# A nanobody against 7,8-dihydroneopterin aldolase

The site on 7,8-dihydroneopterin aldolase posed a problem of mixed chemistry: a tryptophan and a tyrosine lay among glutamates, arginines and polar loop backbone. A binder had to cover the rings without stranding the polar groups, which give up water as an interface closes. All structures and binding effects described here were computed, not measured, and may be mistaken.

Target sequence: MDIVYIRDLRIDTIIGIYDWEREVRQTVSIDLEMATDIRQAAATDDIQYALNYKAVSKRLISYVENRNALLVETLAEELAALIREEFQVPWLRLRLSKPGAVRGSRDVGLIIERGTKPAQASSE

Starting nanobody: QLQLVESGGGLVQAGGSMRLSCAASRNIDTLVAGWHRQAPGKQRELVAIIYKDQTRYADSVKGRFTISRDNTKNTVYLQMNSLKVEDTAVYYCAALDMDDREEYWGQGTQVTVSS

Modelled complex:
């Protein structure tokens, strides 16, 4: 089972329940892992058989920039459902967080997994 | 836990200037931070917000107050110019976590503007 991934996709949005914080756009970070099978794209060298992670990234950006959710939980659930349904992704793992300061803070956020991992087909 | 400690308040004549400081116990440059104030007998009101390069001000203070930060000192400032008697209040520093589960507040500093 292969994984296509996007790491540290940063997007500015309105997020949070306190009125005063919703006066500014806050940065969120997305890590996304998507189950796929790269073998047909590799065998044909043909992009039409590859998961279009550029399109996934654009979809994530446009949705998050305009959603203005109150809760990160709501945003994460909606993103997971959107990507699984629109891109036919059988399983994904999504981390949604606020990036911390490089030297002084940890990221704070959540990680969700949604869908069913494809049966392990590796003969290994 | 995040701790916020305000300083710089006191007595000032109308038309004067004063700078408030808010020292944070850790780096807050990725958090939404701001100043609020509460005058006697009034509700606490937002004065200024800073987040990265974004700043916002209450209409009553625009052009007179400036919020800024020094990330090397984990400090947020409020420069207050052209002070009026109606600016008399307790000024509070505040910051918010990403998930909005915790709102952090300082203990406040008194600013008194005399005529």
């Amino acid at each position: 089972m292969d994984i296509v991934y996007i790491r540290d996709l940063r997007i500015d949005t309105i997020i949070g329940i306190y009125d005063w914080e919703r006066e500014v756009r806050q940065t969120v970070s997305i890590d996304l892992e998507m189950a796929t099978d790269i073998r047909q794209a590799a065998a044909t060298d043909d992009i039409q058989y590859a998961l279009n992670y550029k399109a996934v990234s654009k979809r994530l950006i446009s949705y998050v920039e305009n959603r203005n959710a109150l809760l990160v939980e709501t945003l994460a659930e909606e993103l997971a459902a959107l990507i699984r349904e629109e891109f036919q992704v059988p399983w994904l793992r999504l981390r949604l967080s606020k990036p911390g300061a490089v030297r002084g803070s940890r990221d704070v956020g959540l990680i969700i997994e949604r869908g069913t991992k494809p049966a392990q087909a590796s003969s290994e | 836990q995040l701790q916020l400690v305000e300083s710089g308040g006191g007595l000032v004549q109308a038309g004067g200037s004063m700078r408030l400081s808010c020292a944070a116990s850790r780096n807050i440059d990725t958090l939404v931070a701001g100043w609020h104030r509460q005058a006697p007998g009034k509700q606490r009101e937002l004065v200024a917000i800073i987040y990265k390069d974004q700043t916002r001000y209450a209409d009553s203070v625009k052009g007179r107050f400036t919020i800024s930060r020094d990330n090397t000192k984990n400090t947020v400032y409020l420069q207050m110019n052209s002070l009026k008697v109606e600016d008399t209040a307790v000024y509070y520093c505040a910051a918010l976590d990403m998930d909005d589960r915790e709102e952090y507040w300082g203990q406040g500093t008194q600013v008194t503007v005399s005529s």

Numbering runs sequentially along each chain, without an antibody scheme, and residues belong to the binder unless identified as the target's. Each step was made on the best design so far, the template, and compared with it.

## CDR3 and CDR1

Step 1 made D100R in CDR3, where the aspartate had no lasting contact with the target. Per the model, D100R probably left recognition intact, and the template stayed. The arginine found no partner either. Although contacts shifted elsewhere, this position was probably too far from the target for its charge to matter.

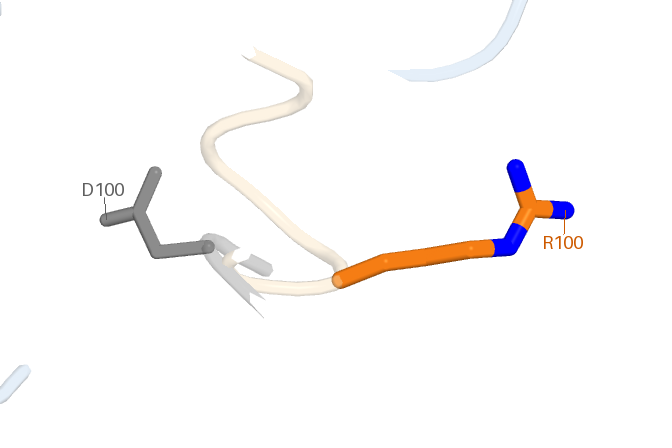
D100R, with the old binder laid onto the new pose, the old side chain gray and the new orange; target residues, blue in other close-ups, are too distant to be drawn. Dashes in these pictures mark polar contacts in a single prediction; some don't hold up in repeat predictions, and the text doesn't count them.

Step 2 made T30E/R101H. T30 in CDR1 had rested on target G100 and A101, while R101 in CDR3 formed a salt bridge with target E73. What the pair did to predicted binding was leave it about as it was, so neither was kept. E30 touched only target G100, and H101 lost the salt bridge but made a backbone hydrogen bond to target Y18. Gains and losses may have balanced.

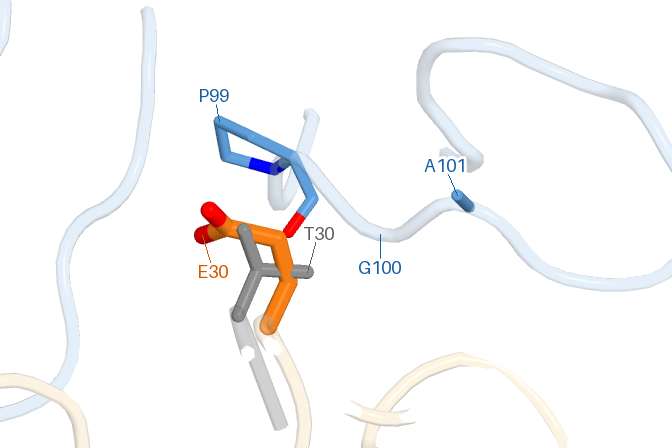
T30E beside target P99, G100 and A101.

Step 3 made A94F at the base of CDR3, where the alanine's methyl lay against target W20. With A94F, the prediction suggested, the binder might well bind far less avidly. The variant could not be placed reliably and was dropped. A phenyl ring probably had no room beside the indole.

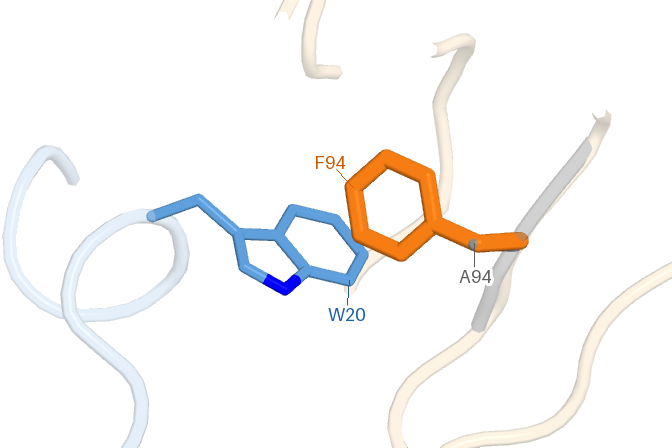
A94F and target W20, with the variant laid onto the earlier design's pose.

## CDR2 and the target backbone

Step 4 made Q54S. The glutamine had leaned on target V24 and hydrogen-bonded to the backbone of target R25. With Q54S in place, predicted binding was weaker than for the template, which stood. No dependable structure emerged, but serine was plausibly too short to reach those partners.

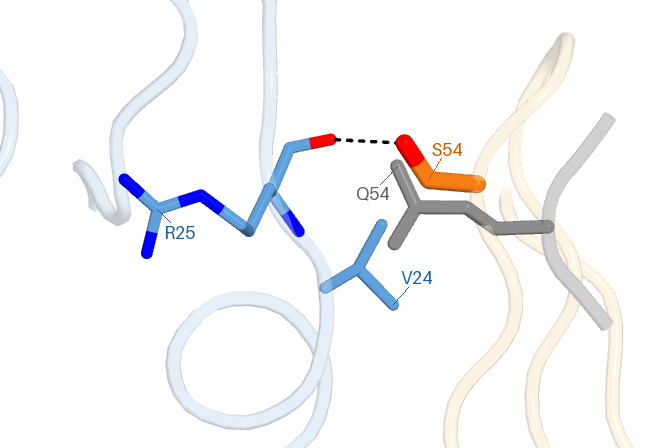
Q54S near target V24 and R25.

Step 5, R56G, removed a side chain that hydrogen-bonded to the backbone of target E23. Following R56G, the modelled complex showed impaired binding, and arginine stayed. The pose was uncertain; the missing bond or a more flexible backbone could have been responsible.

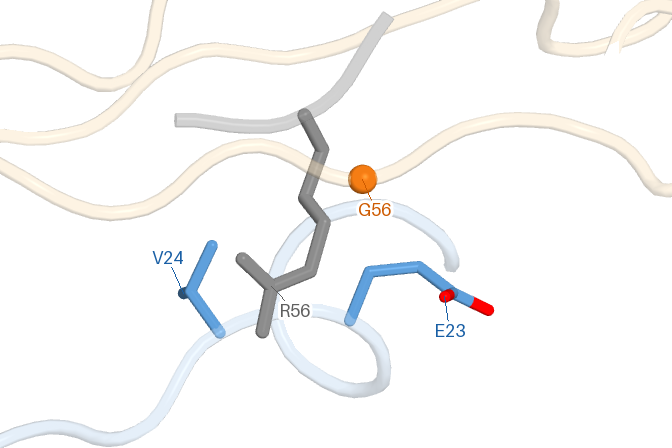
R56G near target E23 and V24.

## CDR1 and the neighbouring loops

Step 6 made N27Y/V32I in CDR1. N27 had only grazed target A101, whereas V32 sat against target W20, E21, V24 and Q26. The computed verdict was stabilizing for binding, and this variant became the template. Y27 lay against target R103, and I32 covered target W20, E21 and V24. D29 gained a salt bridge to target R103, while K52 lost its hydrogen bond to target T27. An aromatic ring suits an arginine, and isoleucine adds nonpolar bulk, so either mutation could have contributed.

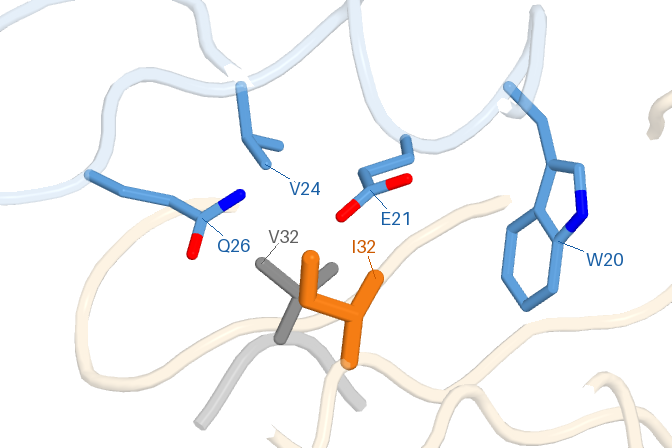
V32I among target W20, E21, V24 and Q26.

Step 7, Y27G/Q54D, replaced both the ring on target R103 and the glutamine that met target V24 and R25. Per the model, the pair probably impaired recognition severely, and it was discarded. With no trustworthy pose, the cause was conjectural: glycine offered no ring, and aspartate brought a short, negative side chain near target E23.

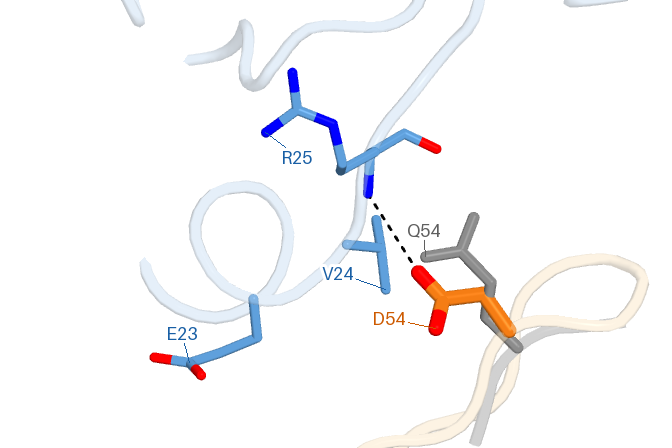
Q54D near target E23, V24 and R25.

## Around the target's aromatic rings

Step 8 made R101F. In this template, the arginine paired with target E73 and made a backbone hydrogen bond to target Y18. What R101F did to computed binding was weaken it, so arginine remained. F101 kept the backbone bond but lost the salt bridge, and T30 lost a hydrogen bond to the backbone of target A101. Since histidine had been tolerated alongside T30E, the position may have needed polarity more than the salt bridge itself.

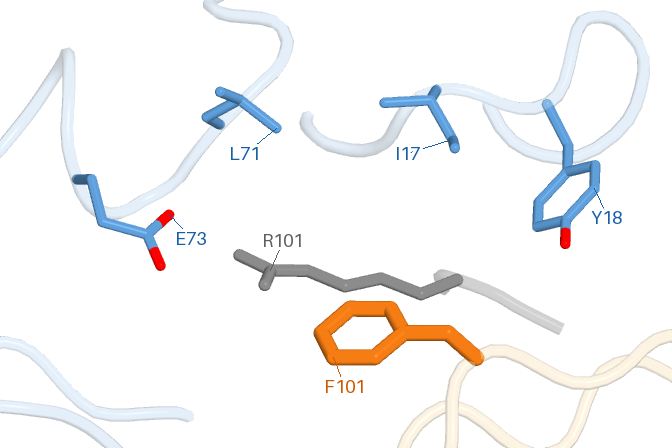
R101F with target I17, Y18, L71 and E73.

Step 9 made G34Y in CDR1, at a glycine that just brushed target W20. With G34Y, the binder might well bind far less avidly, by the model's estimate, and the template was unchanged. No reliable pose was found. As at position 94, the small residue probably left space that the target's indole needed.

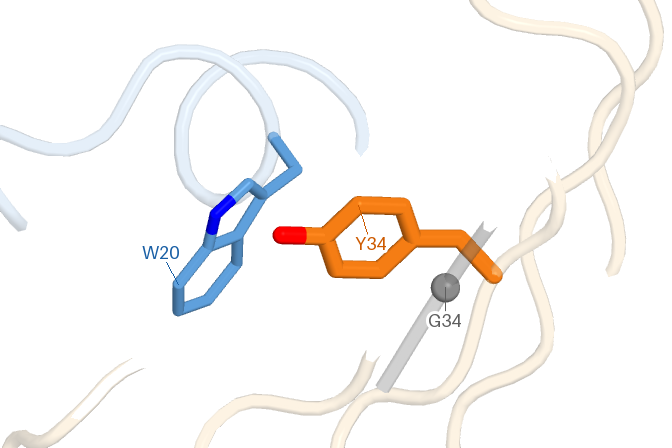
G34Y beside target W20.

Step 10 made L96I in CDR3, where leucine nestled against target Y18, W20 and E21. With L96I in place, predicted binding was stronger than for the template, and the mutation was carried forward. Isoleucine touched the same residues, and T30 lost its hydrogen bond to the backbone of target A101, so the contacts did not explain the gain. Branching nearer the backbone may have improved the fit or steadied the loop.

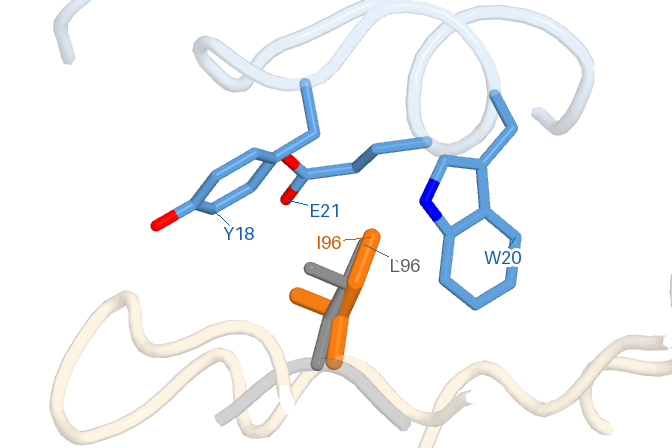
L96I against target Y18, W20 and E21.

Step 11 made Y27R/E103D. Y27 had lain on target R103, while E103 in CDR3 touched target Y18 and hydrogen-bonded to target W20. Following these mutations, the modelled complex showed greatly impaired binding, and neither was retained. R27 had no stable partner, D29 lost its salt bridge, and M98 left target Q26. D103 still touched target Y18, adding a backbone hydrogen bond, but no longer bonded to target W20. Repulsion between arginines, the acid's shorter reach, or both may have been to blame.

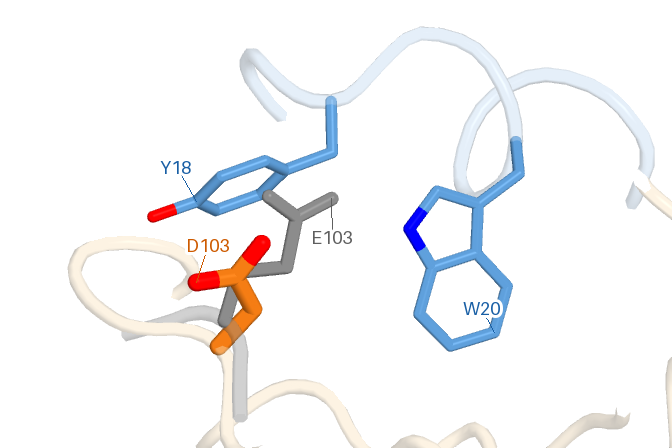
E103D beside target Y18 and W20.

## The polar rim

Step 12 made D29G/Q54S. D29 in CDR1 had paired with target R103, and Q54 in CDR2 had met target V24 and R25. The computed verdict was destabilizing for binding, and the template stood. Neither new residue held a steady contact. I32 lost target V24 and I49 lost target E23, although T30 gained packing on target A101 and R56 a salt bridge to target E23. Q54S alone had already been unfavorable, so the cost of D29G remained unclear.

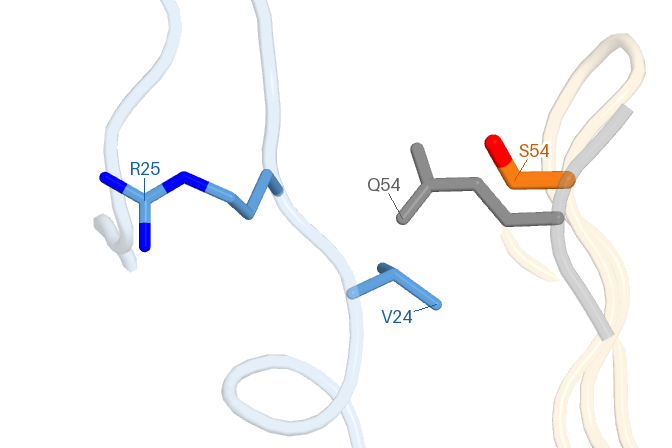
Q54S with target V24 and R25.

## The nonpolar centre

Step 13, Y27N/I96F, changed the tyrosine on target R103 and the isoleucine on target Y18, W20 and E21. Per the model, it probably impaired recognition greatly, and it was set aside. F96 kept those neighbours, but N27 held no contact, L46 parted from target W20, and Y51 from target Q26. D97 replaced D29 as the salt-bridge partner of target R103, which also came near the like-charged R26. The larger ring may have displaced the binder, though its effect could not be separated from losing Y27.

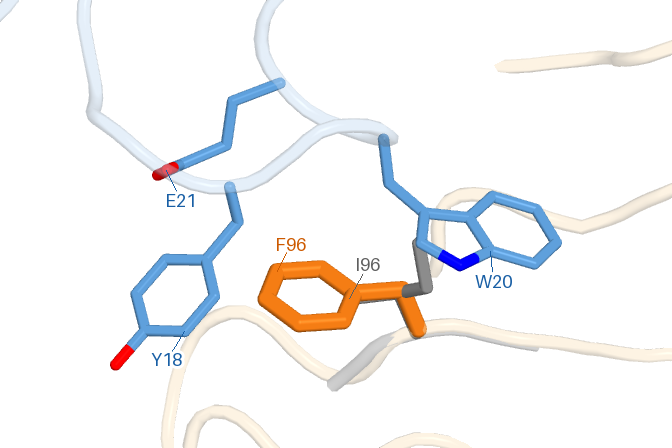
I96F with target Y18, W20 and E21, the old binder laid onto the new pose.

Step 14 made I96Y/E102W in CDR3, changing that same isoleucine and a glutamate that scarcely reached target Y18. What the pair did to predicted binding was weaken it sharply, so the template remained. Y96 still met target Y18, W20 and E21, while W102 found no steady partner. Among other shifts, L46 again lost target W20, and R101 lost its backbone bond to target Y18. Crowding at position 96 was again plausible.

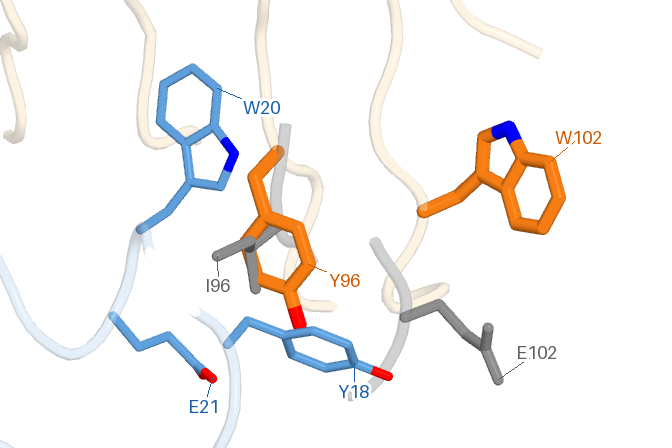
I96Y/E102W with target Y18, W20 and E21.

Step 15, I49K/I96F, combined the phenylalanine with a mutation in CDR2, where I49 had rested on target W20 and E23. With both, the modelled binder might well bind far less avidly, and neither was kept. K49 touched only target W20, forming no salt bridge, and F96 kept the isoleucine's partners. Despite some new contacts elsewhere, L46 once more lost target W20, I32 lost target E21, and Q54 lost target V24. Partly burying a charge may have compounded the crowding.

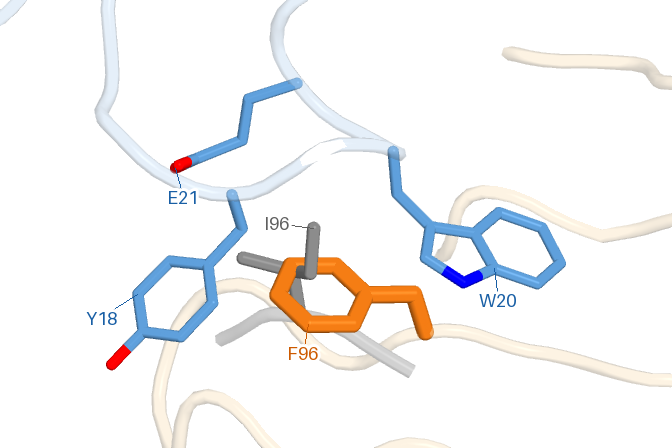
I96F against target Y18, W20 and E21.

Step 16 made I49M alone, at the same contact with target W20 and E23. With I49M in place, computed binding was weaker than for the template, so isoleucine stayed. Methionine kept both partners and added target V24, while T30 gained target A101, leaving the decline unexplained by contacts. Immobilizing a more flexible side chain may have cost more than it returned.

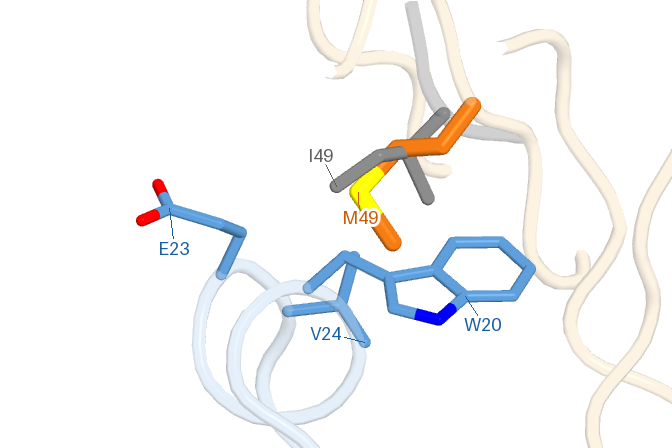
I49M with target W20, E23 and V24.

## The tip of CDR3

Step 17 made D99V, where the aspartate had lain against target V102. Following D99V, the modelled complex showed improved binding, and the variant became the template. V99 reached target A101, V102 and V108, and T30 gained packing on target A101. Valine probably suited this nonpolar patch better than a carboxylate, which is costly to strip of water.

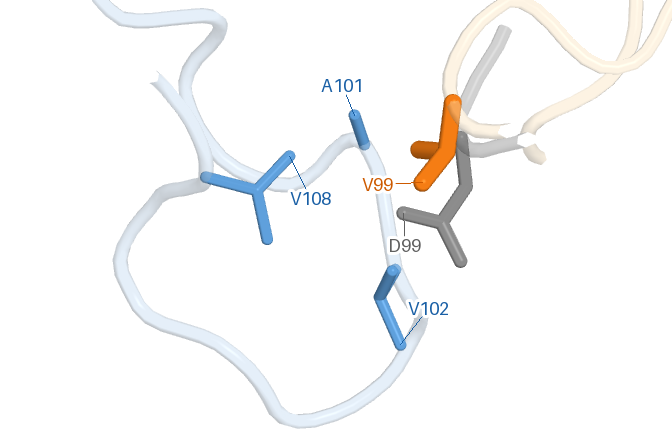
D99V against target A101, V102 and V108.

## The interface as a whole

The best design of the series carried N27Y/V32I/L96I/D99V. Its predicted binding was far better than that of the starting nanobody, and its interface was modelled with confidence.

Final sequence: QLQLVESGGGLVQAGGSMRLSCAASRYIDTLIAGWHRQAPGKQRELVAIIYKDQTRYADSVKGRFTISRDNTKNTVYLQMNSLKVEDTAVYYCAAIDMVDREEYWGQGTQVTVSS

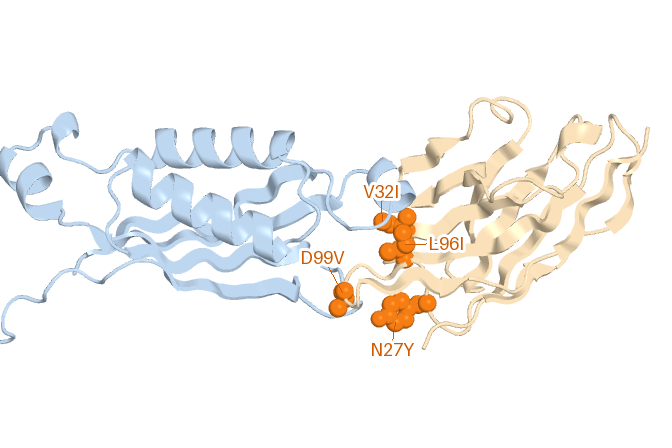
The final complex, with the target pale blue, the binder pale orange and the side chains that differ from the start as orange spheres.

The predictions favored a close-fitting, largely aliphatic cradle for target W20, made of I32, I49 and I96 with framework H36 and L46, and with G34 and A94 kept small. On the target's loop from A101 to R103, they favored nonpolar V99 and the combination of aromatic Y27 with acidic D29, though those last two were never assessed alone. Around the rim they preferred long polar side chains: Q54 and R56 reaching the target backbone, R101 facing target E73 and, less certainly, E103 bonding to target W20.

They disfavored aromatic rings at binder positions 34 and 94 and probably 96, phenylalanine at 101, methionine and perhaps lysine at 49, and shortening of the polar side chains in CDR2. Near the target's tryptophan, the shape of a side chain appeared to matter more than how many neighbours it touched.